The target is a cyclic nucleotide-binding domain-containing protein from Micrococcales.

Target sequence: MDRSVDSLDVDIALLRKVPMLRPLPLPSIEQLARGLEPVAVPAGSAVFTQGDVGDRYYVIASGDADVVGDGRVVATLGPGEGFGEIALLRRTRRTASVVARSPLELQSLGSEHFLPVVLGYTPSATEAASTVEDLLHRYEPTEPHGEPPPPAP

Starting minibinder sequence: SNYWREFEIETSLREMEEEFKDEEVSIEEKAFEVLALFLIFGILAIEEEGNEKIEKLRKRALKLLKKLEKKIKKKAKKQ

Co-folded model of the target and the binder:
Amino acid sequence: MDRSVDSLDVDIALLRKVPMLRPLPLPSIEQLARGLEPVAVPAGSAVFTQGDVGDRYYVIASGDADVVGDGRVVATLGPGEGFGEIALLRRTRRTASVVARSPLELQSLGSEHFLPVVLGYTPSATEAASTVEDLLHRYEPTEPHGEPPPPAP
Amino acid sequence: SNYWREFEIETSLREMEEEFKDEEVSIEEKAFEVLALFLIFGILAIEEEGNEKIEKLRKRALKLLKKLEKKIKKKAKKQ
Repeated sequence: MDRSVDSLDVDIALLRKVPMLRPLPLPSIEQLARGLEPVAVPAGSAVFTQGDVGDRYYVIASGDADVVGDGRVVATLGPGEGFGEIALLRRTRRTASVVARSPLELQSLGSEHFLPVVLGYTPSATEAASTVEDLLHRYEPTEPHGEPPPPAP
Repeated sequence: SNYWREFEIETSLREMEEEFKDEEVSIEEKAFEVLALFLIFGILAIEEEGNEKIEKLRKRALKLLKKLEKKIKKKAKKQ
């Protein structure tokens, strides 16, 4: 049975607003959209707290949220903005809290849906050494204002 | 704009700089952290030209990358 096509189109449009996700080809963005899980967060409640173990990426469908680091508001996020990717990409604890300023409607993705689309591989120890040398050549200071290297496939 | 992530990136760099001093953190863990950070820079930096704070953080990350390369080469020579 086909889940609502209108709902999938709305989810794809939301994901396309996120700069990190915007360039993804349609099959990839569709795959992310199918993994979305809606979350509602009341005003004043934390989506997550700095120092928490976290494994989900979030995109704001409606409402506003504060990013709080070391006890101070460092940013405010609104619809079409995503957050929470750093803990997933580093496989570490949350670097900041995200707190609902107004009632939030979020779309969330587990790391098992997010990481394969954004990353594509897990290097071995030997491959890590080779990859470090490749990264060093890409990010040498001789190009301080140059273009970033292309994302890994 | 990407400048709002400055806090999270700087926090990550501080943690990684301290981890690099810790000899009990494996070289493999250090390598993974550096790779992830540079992937984040690649993703986040594409459309925010001229962000001096992000560029300063990138230069700090490059120092960690060079330290990691030296550690990898030193370990390979011992074996």

All structures and binding effects here are computed, not measured.

Q: Give me a call on F38L: keep, cut, or indifferent?

A: Keep; predicted binding improves. In the binder's helix 2, F38 has no steady target contact, whereas L38 rests against target A128 and T131. Binder L39 also gains contact with target A128, and binder E69 a hydrogen bond to target Y139. The smaller leucine probably lets the helices settle together. This variant becomes the parent, the best design so far, on which further changes are made.

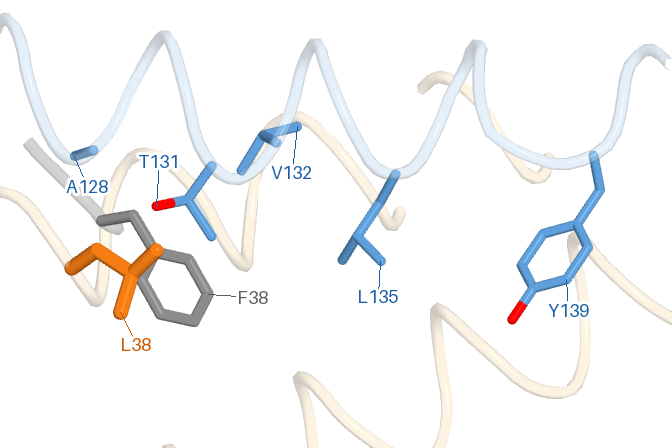
F38L, with the old side chain in gray, the new one in orange, and target residues including A128 and T131 in blue. Only one of the repeated predictions is pictured each time, with dashes for its possible hydrogen bonds; only those that persist from model to model count as bonds in the text.

Q: Would dropping the S12W, G42S variant mean missing a better binder?

A: No, drop it; predicted binding declines sharply. In the parent, S12 in helix 1 hydrogen-bonds to target R90, and the backbone of G42 in helix 2 to target S124. The variant cannot be placed reliably on the target. Added bulk could crowd either site.

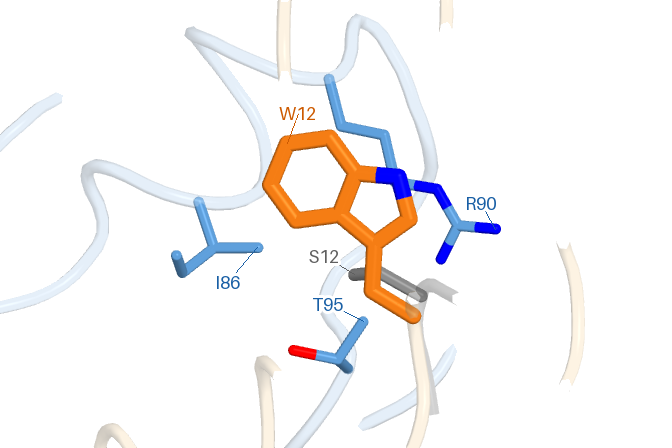
S12W beside target I86, R90 and T95.

Q: Evaluate L38G, L65M, E69Y and K73F together: better binder, worse binder, or equivalent?

A: A far worse predicted binder, with no dependable bound structure. Glycine removes the side chain that meets target A128 and T131. In helix 3, binder E69 gives up the charge that pairs with target R138, while L65 only grazed the target and K73 lay against target Y139. The four effects cannot be separated.

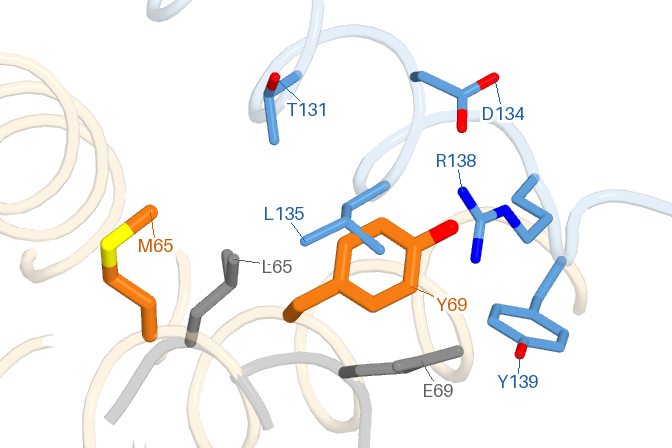
E69Y and L65M overlaid on the parent's pose, near target T131, L135, R138 and Y139.

Q: Does the S12Q, E19D, L65M, E69F variant show enhanced predicted affinity over the parent?

A: No, greatly diminished, and its placement is uncertain. Binder E19 in helix 1 and L65 had little contact to lose. The likelier causes are disturbing binder S12's hydrogen bond to target R90 and removing binder E69's polar links to target R138 and Y139.

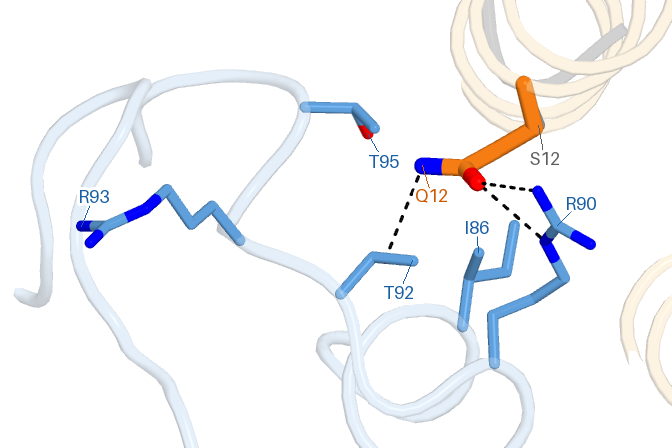
S12Q among target I86, R90, T92 and T95.

Q: How does predicted affinity change with E33Y and I72M?

A: It falls steeply, and no convincing complex emerges. Binder E33 in helix 2 pairs with target R90 in the starting design but has no steady partner in the parent. Binder I72 in helix 3 nestles against target L135, L136 and Y139. A bulky tyrosine or a more flexible methionine could each spoil the fit.

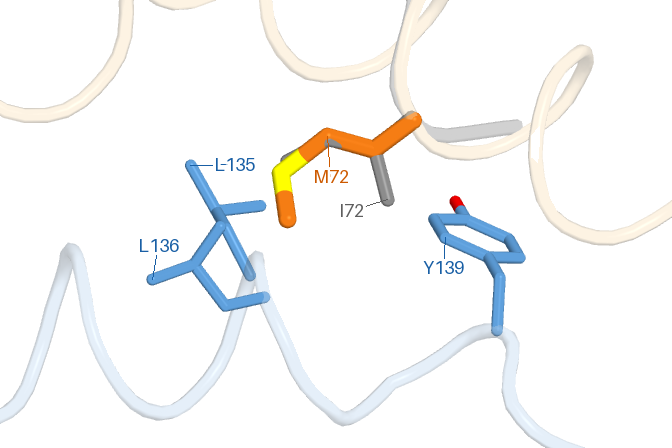
I72M overlaid on the parent's pose, with target L135, L136 and Y139.

Q: May I ask whether F32V with L44K is bad news for binding?

A: Yes, very bad news in the prediction, which settles on no binding mode. In the parent's helix 2, F32 lies against target R90 and R91, and L44 against target E85 and I86. Valine offers the arginines less surface, and lysine brings a charge toward the nonpolar I86; either may be costly.

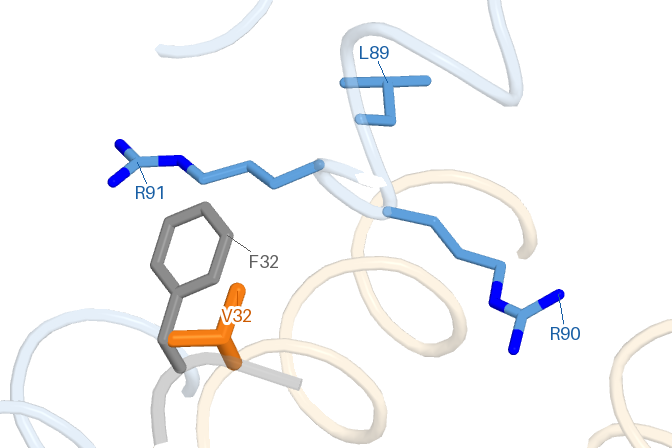
F32V next to target L89, R90 and R91.

Q: What is the call on E69N: keep, cut, or indifferent?

A: Cut; predicted binding worsens greatly. Binder E69 touches target L135, forms a salt bridge with R138 and hydrogen-bonds to Y139. Asparagine is shorter and neutral, and this change alone leaves no reliable complex, suggesting that glutamate's reach, charge or both matter here.

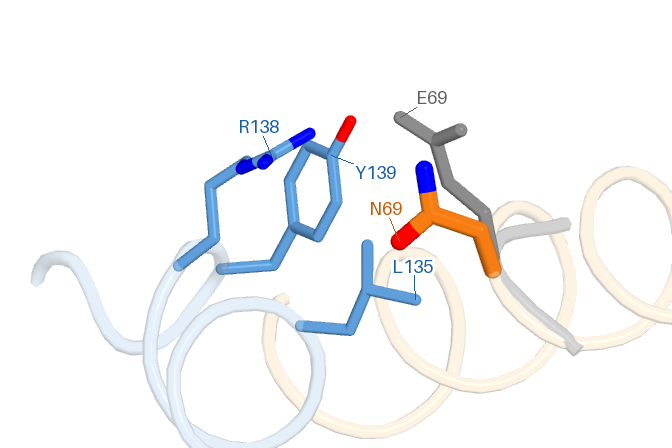
E69N overlaid on the parent's pose, facing target L135, R138 and Y139.

Q: If I drop the F7L, E8R, F32W, L35V variant, do I miss a better binder?

A: No; modelled binding declines severely, with no trustworthy placement. In the parent's helix 1, F7 covers target G69, D70 and V74, while E8 fits against target I86, T95 and A96, hydrogen-bonding to T95. A long, positive arginine may not suit that site, though the two helix 2 changes also alter contacting residues.

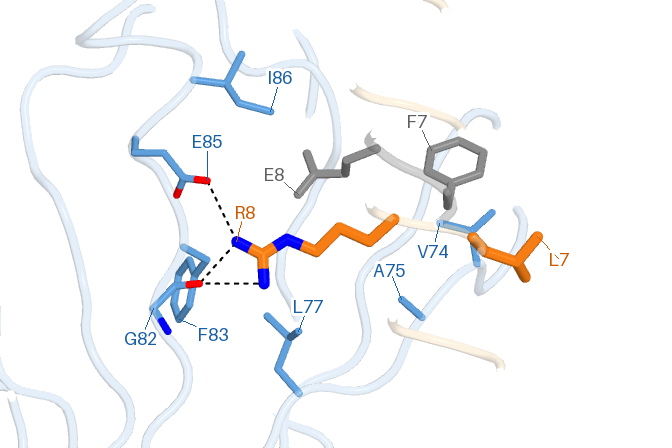
E8R and F7L with target V74, L77, F83, E85 and I86.

Q: Is the L35Y, L38A, L65R, L68M variant a better binder, a worse one, or equivalent?

A: Far worse, by prediction, and its bound arrangement is unresolved. Binder L35 normally meets target A128, A129 and V132, with binder L38 alongside and binder L68 on target L135. This largely nonpolar face of a target helix may find tyrosine too large and alanine too small, but no change is isolated.

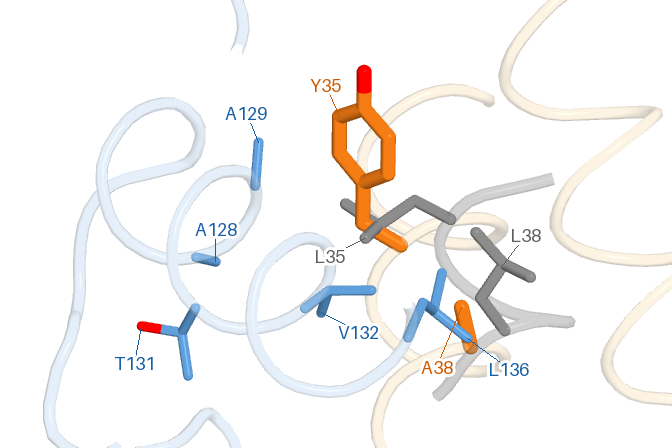
L35Y and L38A by target A128, A129, T131 and V132.

Q: Does L44W enhance predicted affinity over the parent?

A: No, it is much diminished. Binder L44 sits against target E85 and I86, but W44 only brushes E85. Binder L38 also loses target A128, and binder I40 loses target R90. The large ring seems to unseat helix 2 well beyond its own position.

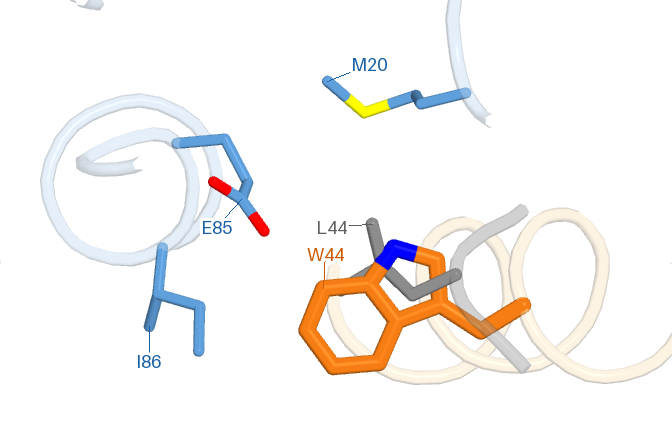
L44W near target M20, E85 and I86.

Q: What happens to predicted affinity with E8K, E15Q, L38F and K73L?

A: It falls a long way, leaving no credible docked structure. The changes reverse the charge of binder E8, neutralize binder E15's side of a salt bridge to target R90, undo the earlier gain at position 38, and replace a lysine lying on target Y139. Several could contribute.

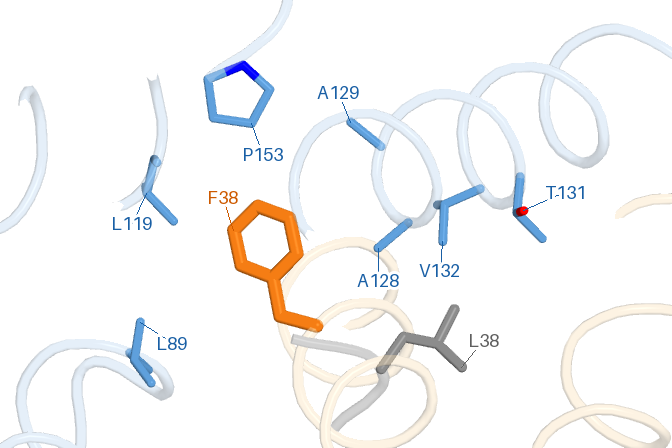
L38F overlaid on the parent's pose, near target A128, T131 and V132.

Q: Would you mind telling me whether A76L is bad news for binding?

A: Yes, it is; predicted binding weakens. In helix 3, binder A76 tucks against target Y139, which the larger L76 merely skims. Binder L39 loses target A128, and binder L44 loses target E85 and I86, so the extra bulk may shift the whole binder.

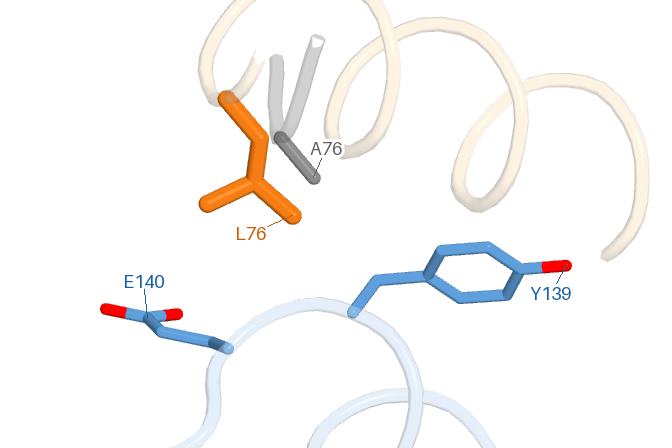
A76L beside target Y139 and E140.

Q: Give me a call on E33Q with I72L: keep, cut, or indifferent?

A: Keep; predicted binding improves, and both changes enter the parent. Neither E33 nor Q33 holds a steady contact here, and binder L72 meets the same target L135, L136 and Y139 as I72 did. The contacts do not explain the gain or show which change supplies it.

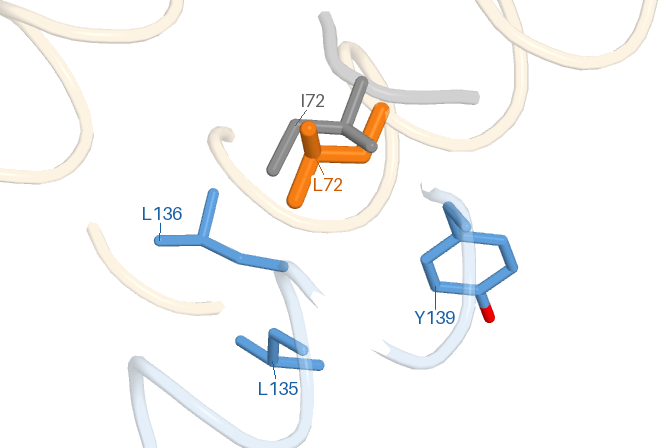
I72L against target L135, L136 and Y139.

Q: Would leaving out F7Y with L35G mean missing a better binder?

A: No, leave it out; predicted binding declines. Binder Y7 keeps target G69 and V74 but loses D70. Binder G35 retains only a glancing touch on target V132, where leucine also covered A128 and A129. Binder E8 and L39 lose some packing too. A new salt bridge from binder E19 to target R90 apparently cannot compensate.

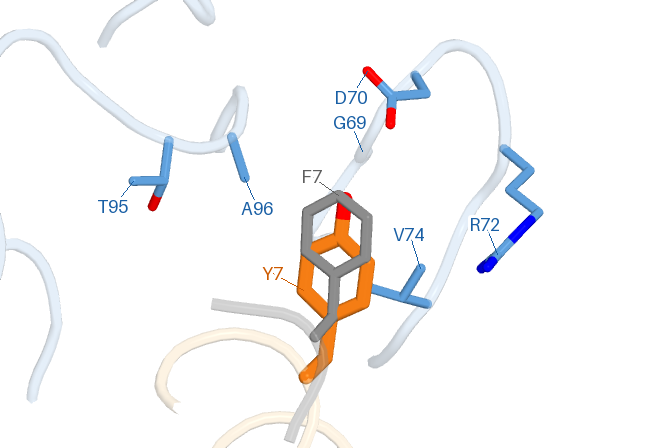
F7Y with target G69, D70 and V74.

Q: Evaluate E15Y with E47D: better binder, worse binder, or equivalent?

A: A much worse predicted binder. Two salt bridges disappear: binder E15 to target R90, and binder E47, in a loop, to target R22. Y15 makes only faint contact with target Q50 and R90, as does D47 with target P19. The lost pairings plausibly outweigh new contacts from binder T11 to target T95 and binder E19 to target R90.

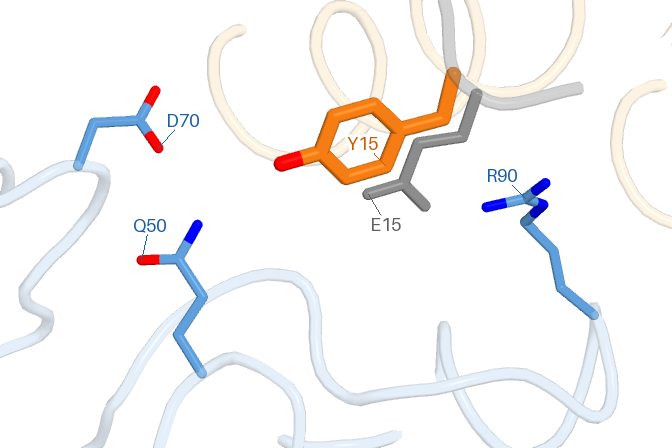
E15Y near target Q50, D70 and R90.

Q: Does the E8D, S12N, A31G, K73E variant have higher predicted affinity than the parent?

A: No, far lower, with no well-defined complex. Aspartate keeps binder E8's charge but may fall short of target T95, and asparagine may not reproduce binder S12's bond to target R90. Binder A31 in helix 2 and K73 touched target L136 and Y139 respectively, so the cause remains open.

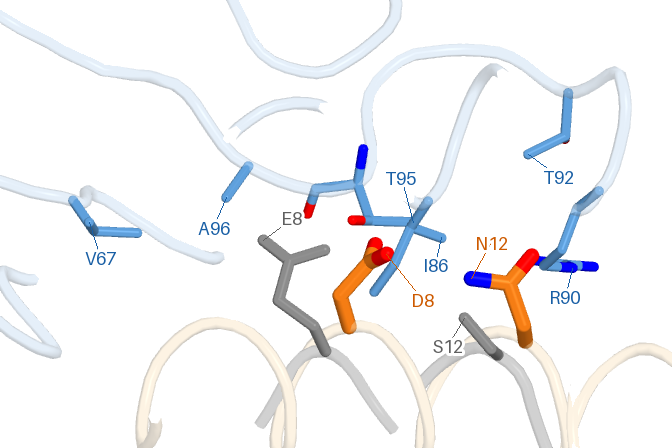
E8D and S12N overlaid on the parent's pose, with target I86, R90, T95 and A96.

Q: How do W4M and S12Q together affect predicted affinity?

A: It falls heavily, and the binder finds no secure position. In the parent's helix 1, W4 covers a hydrophobic patch of target V67, A75, L77 and F83, while S12 bonds to target R90. Either change could matter, although every variant replacing S12 has fared very poorly.

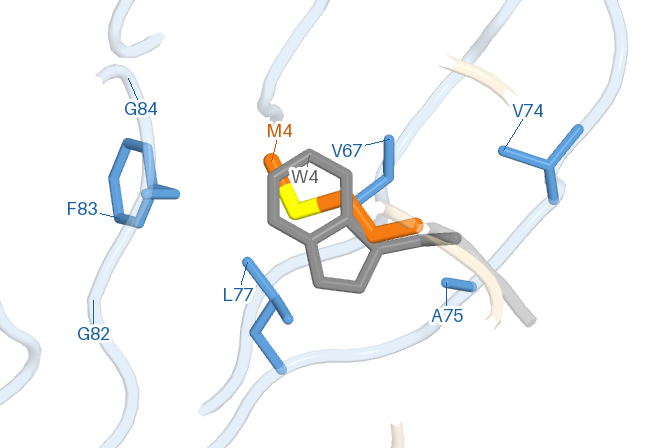
W4M among target V67, A75, L77 and F83.

Q: May I ask whether W4M, T11V, M16I and L39I together are bad news for binding?

A: No, good news; predicted binding improves and all four are kept. In helix 1, M4 holds target V67, L77 and F83 but releases A75, V11 packs against target T95 where threonine only grazed it, and I16 maintains contact with target R90. In helix 2, I39 keeps target L119 and A125 but loses A128. Binder F7 gains target A96, and binder I43 trades target V118 and A125 for T122.

Closer packing around target T95 may help, but no single change earns the credit. Methionine's acceptance at position 4 points to S12Q as the likelier problem in the previous variant.

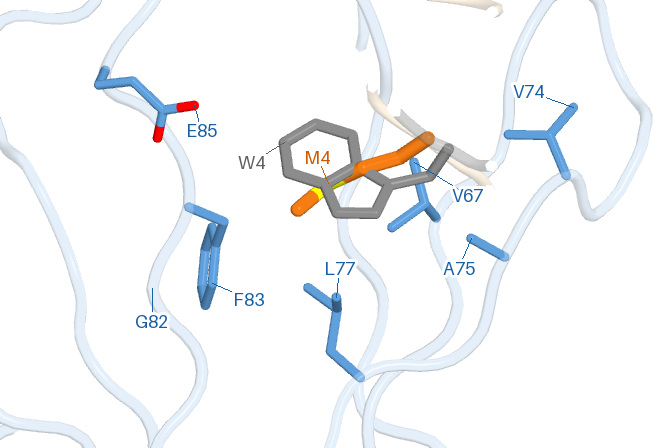
W4M with target V67, A75, L77 and F83.

Q: Which design is best overall?

A: This last variant, which carries W4M, T11V, M16I, E33Q, F38L, L39I and I72L. It is predicted to bind far better than the starting design, with a confidently modelled interface.

Final sequence: SNYMREFEIEVSLREIEEEFKDEEVSIEEKAFQVLALLIIFGILAIEEEGNEKIEKLRKRALKLLKKLEKKLKKKAKKQ

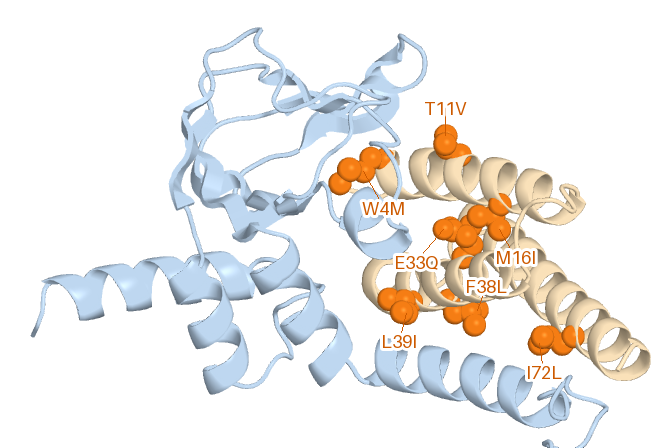
The final complex, with the target in pale blue, the binder in pale orange, and side chains that differ from the start as orange spheres.

Q: What does this target want from a binder?

A: On binder helix 1, the predictions favor hydrophobic side chains at 4 and 7 against the target's strands, and glutamate at 8 and valine at 11 by target T95. Target R90 is a hub, surrounded by the binder's polar S12, E15 and Q33, which hydrogen-bonds to it in the final design, and its nonpolar I16, F32, A36 and I40.

On helix 2, they favor medium aliphatic side chains: leucines at 35 and 38 around target A128, leucine or isoleucine at 39 by target L119, and leucine at 44 by target I86. On helix 3, they favor glutamate at 69 for target R138 and Y139, and leucine at 72 for target L135, L136 and Y139.

The clearest things to avoid, each shown by a single change, are phenylalanine at 38, tryptophan at 44, asparagine at 69 and leucine at 76. Combined changes argue more tentatively against enlarging binder S12 or replacing binder E8, E15, F32, L35 or E47. Overall, the predictions favor snug packing that preserves the polar pairings over added bulk.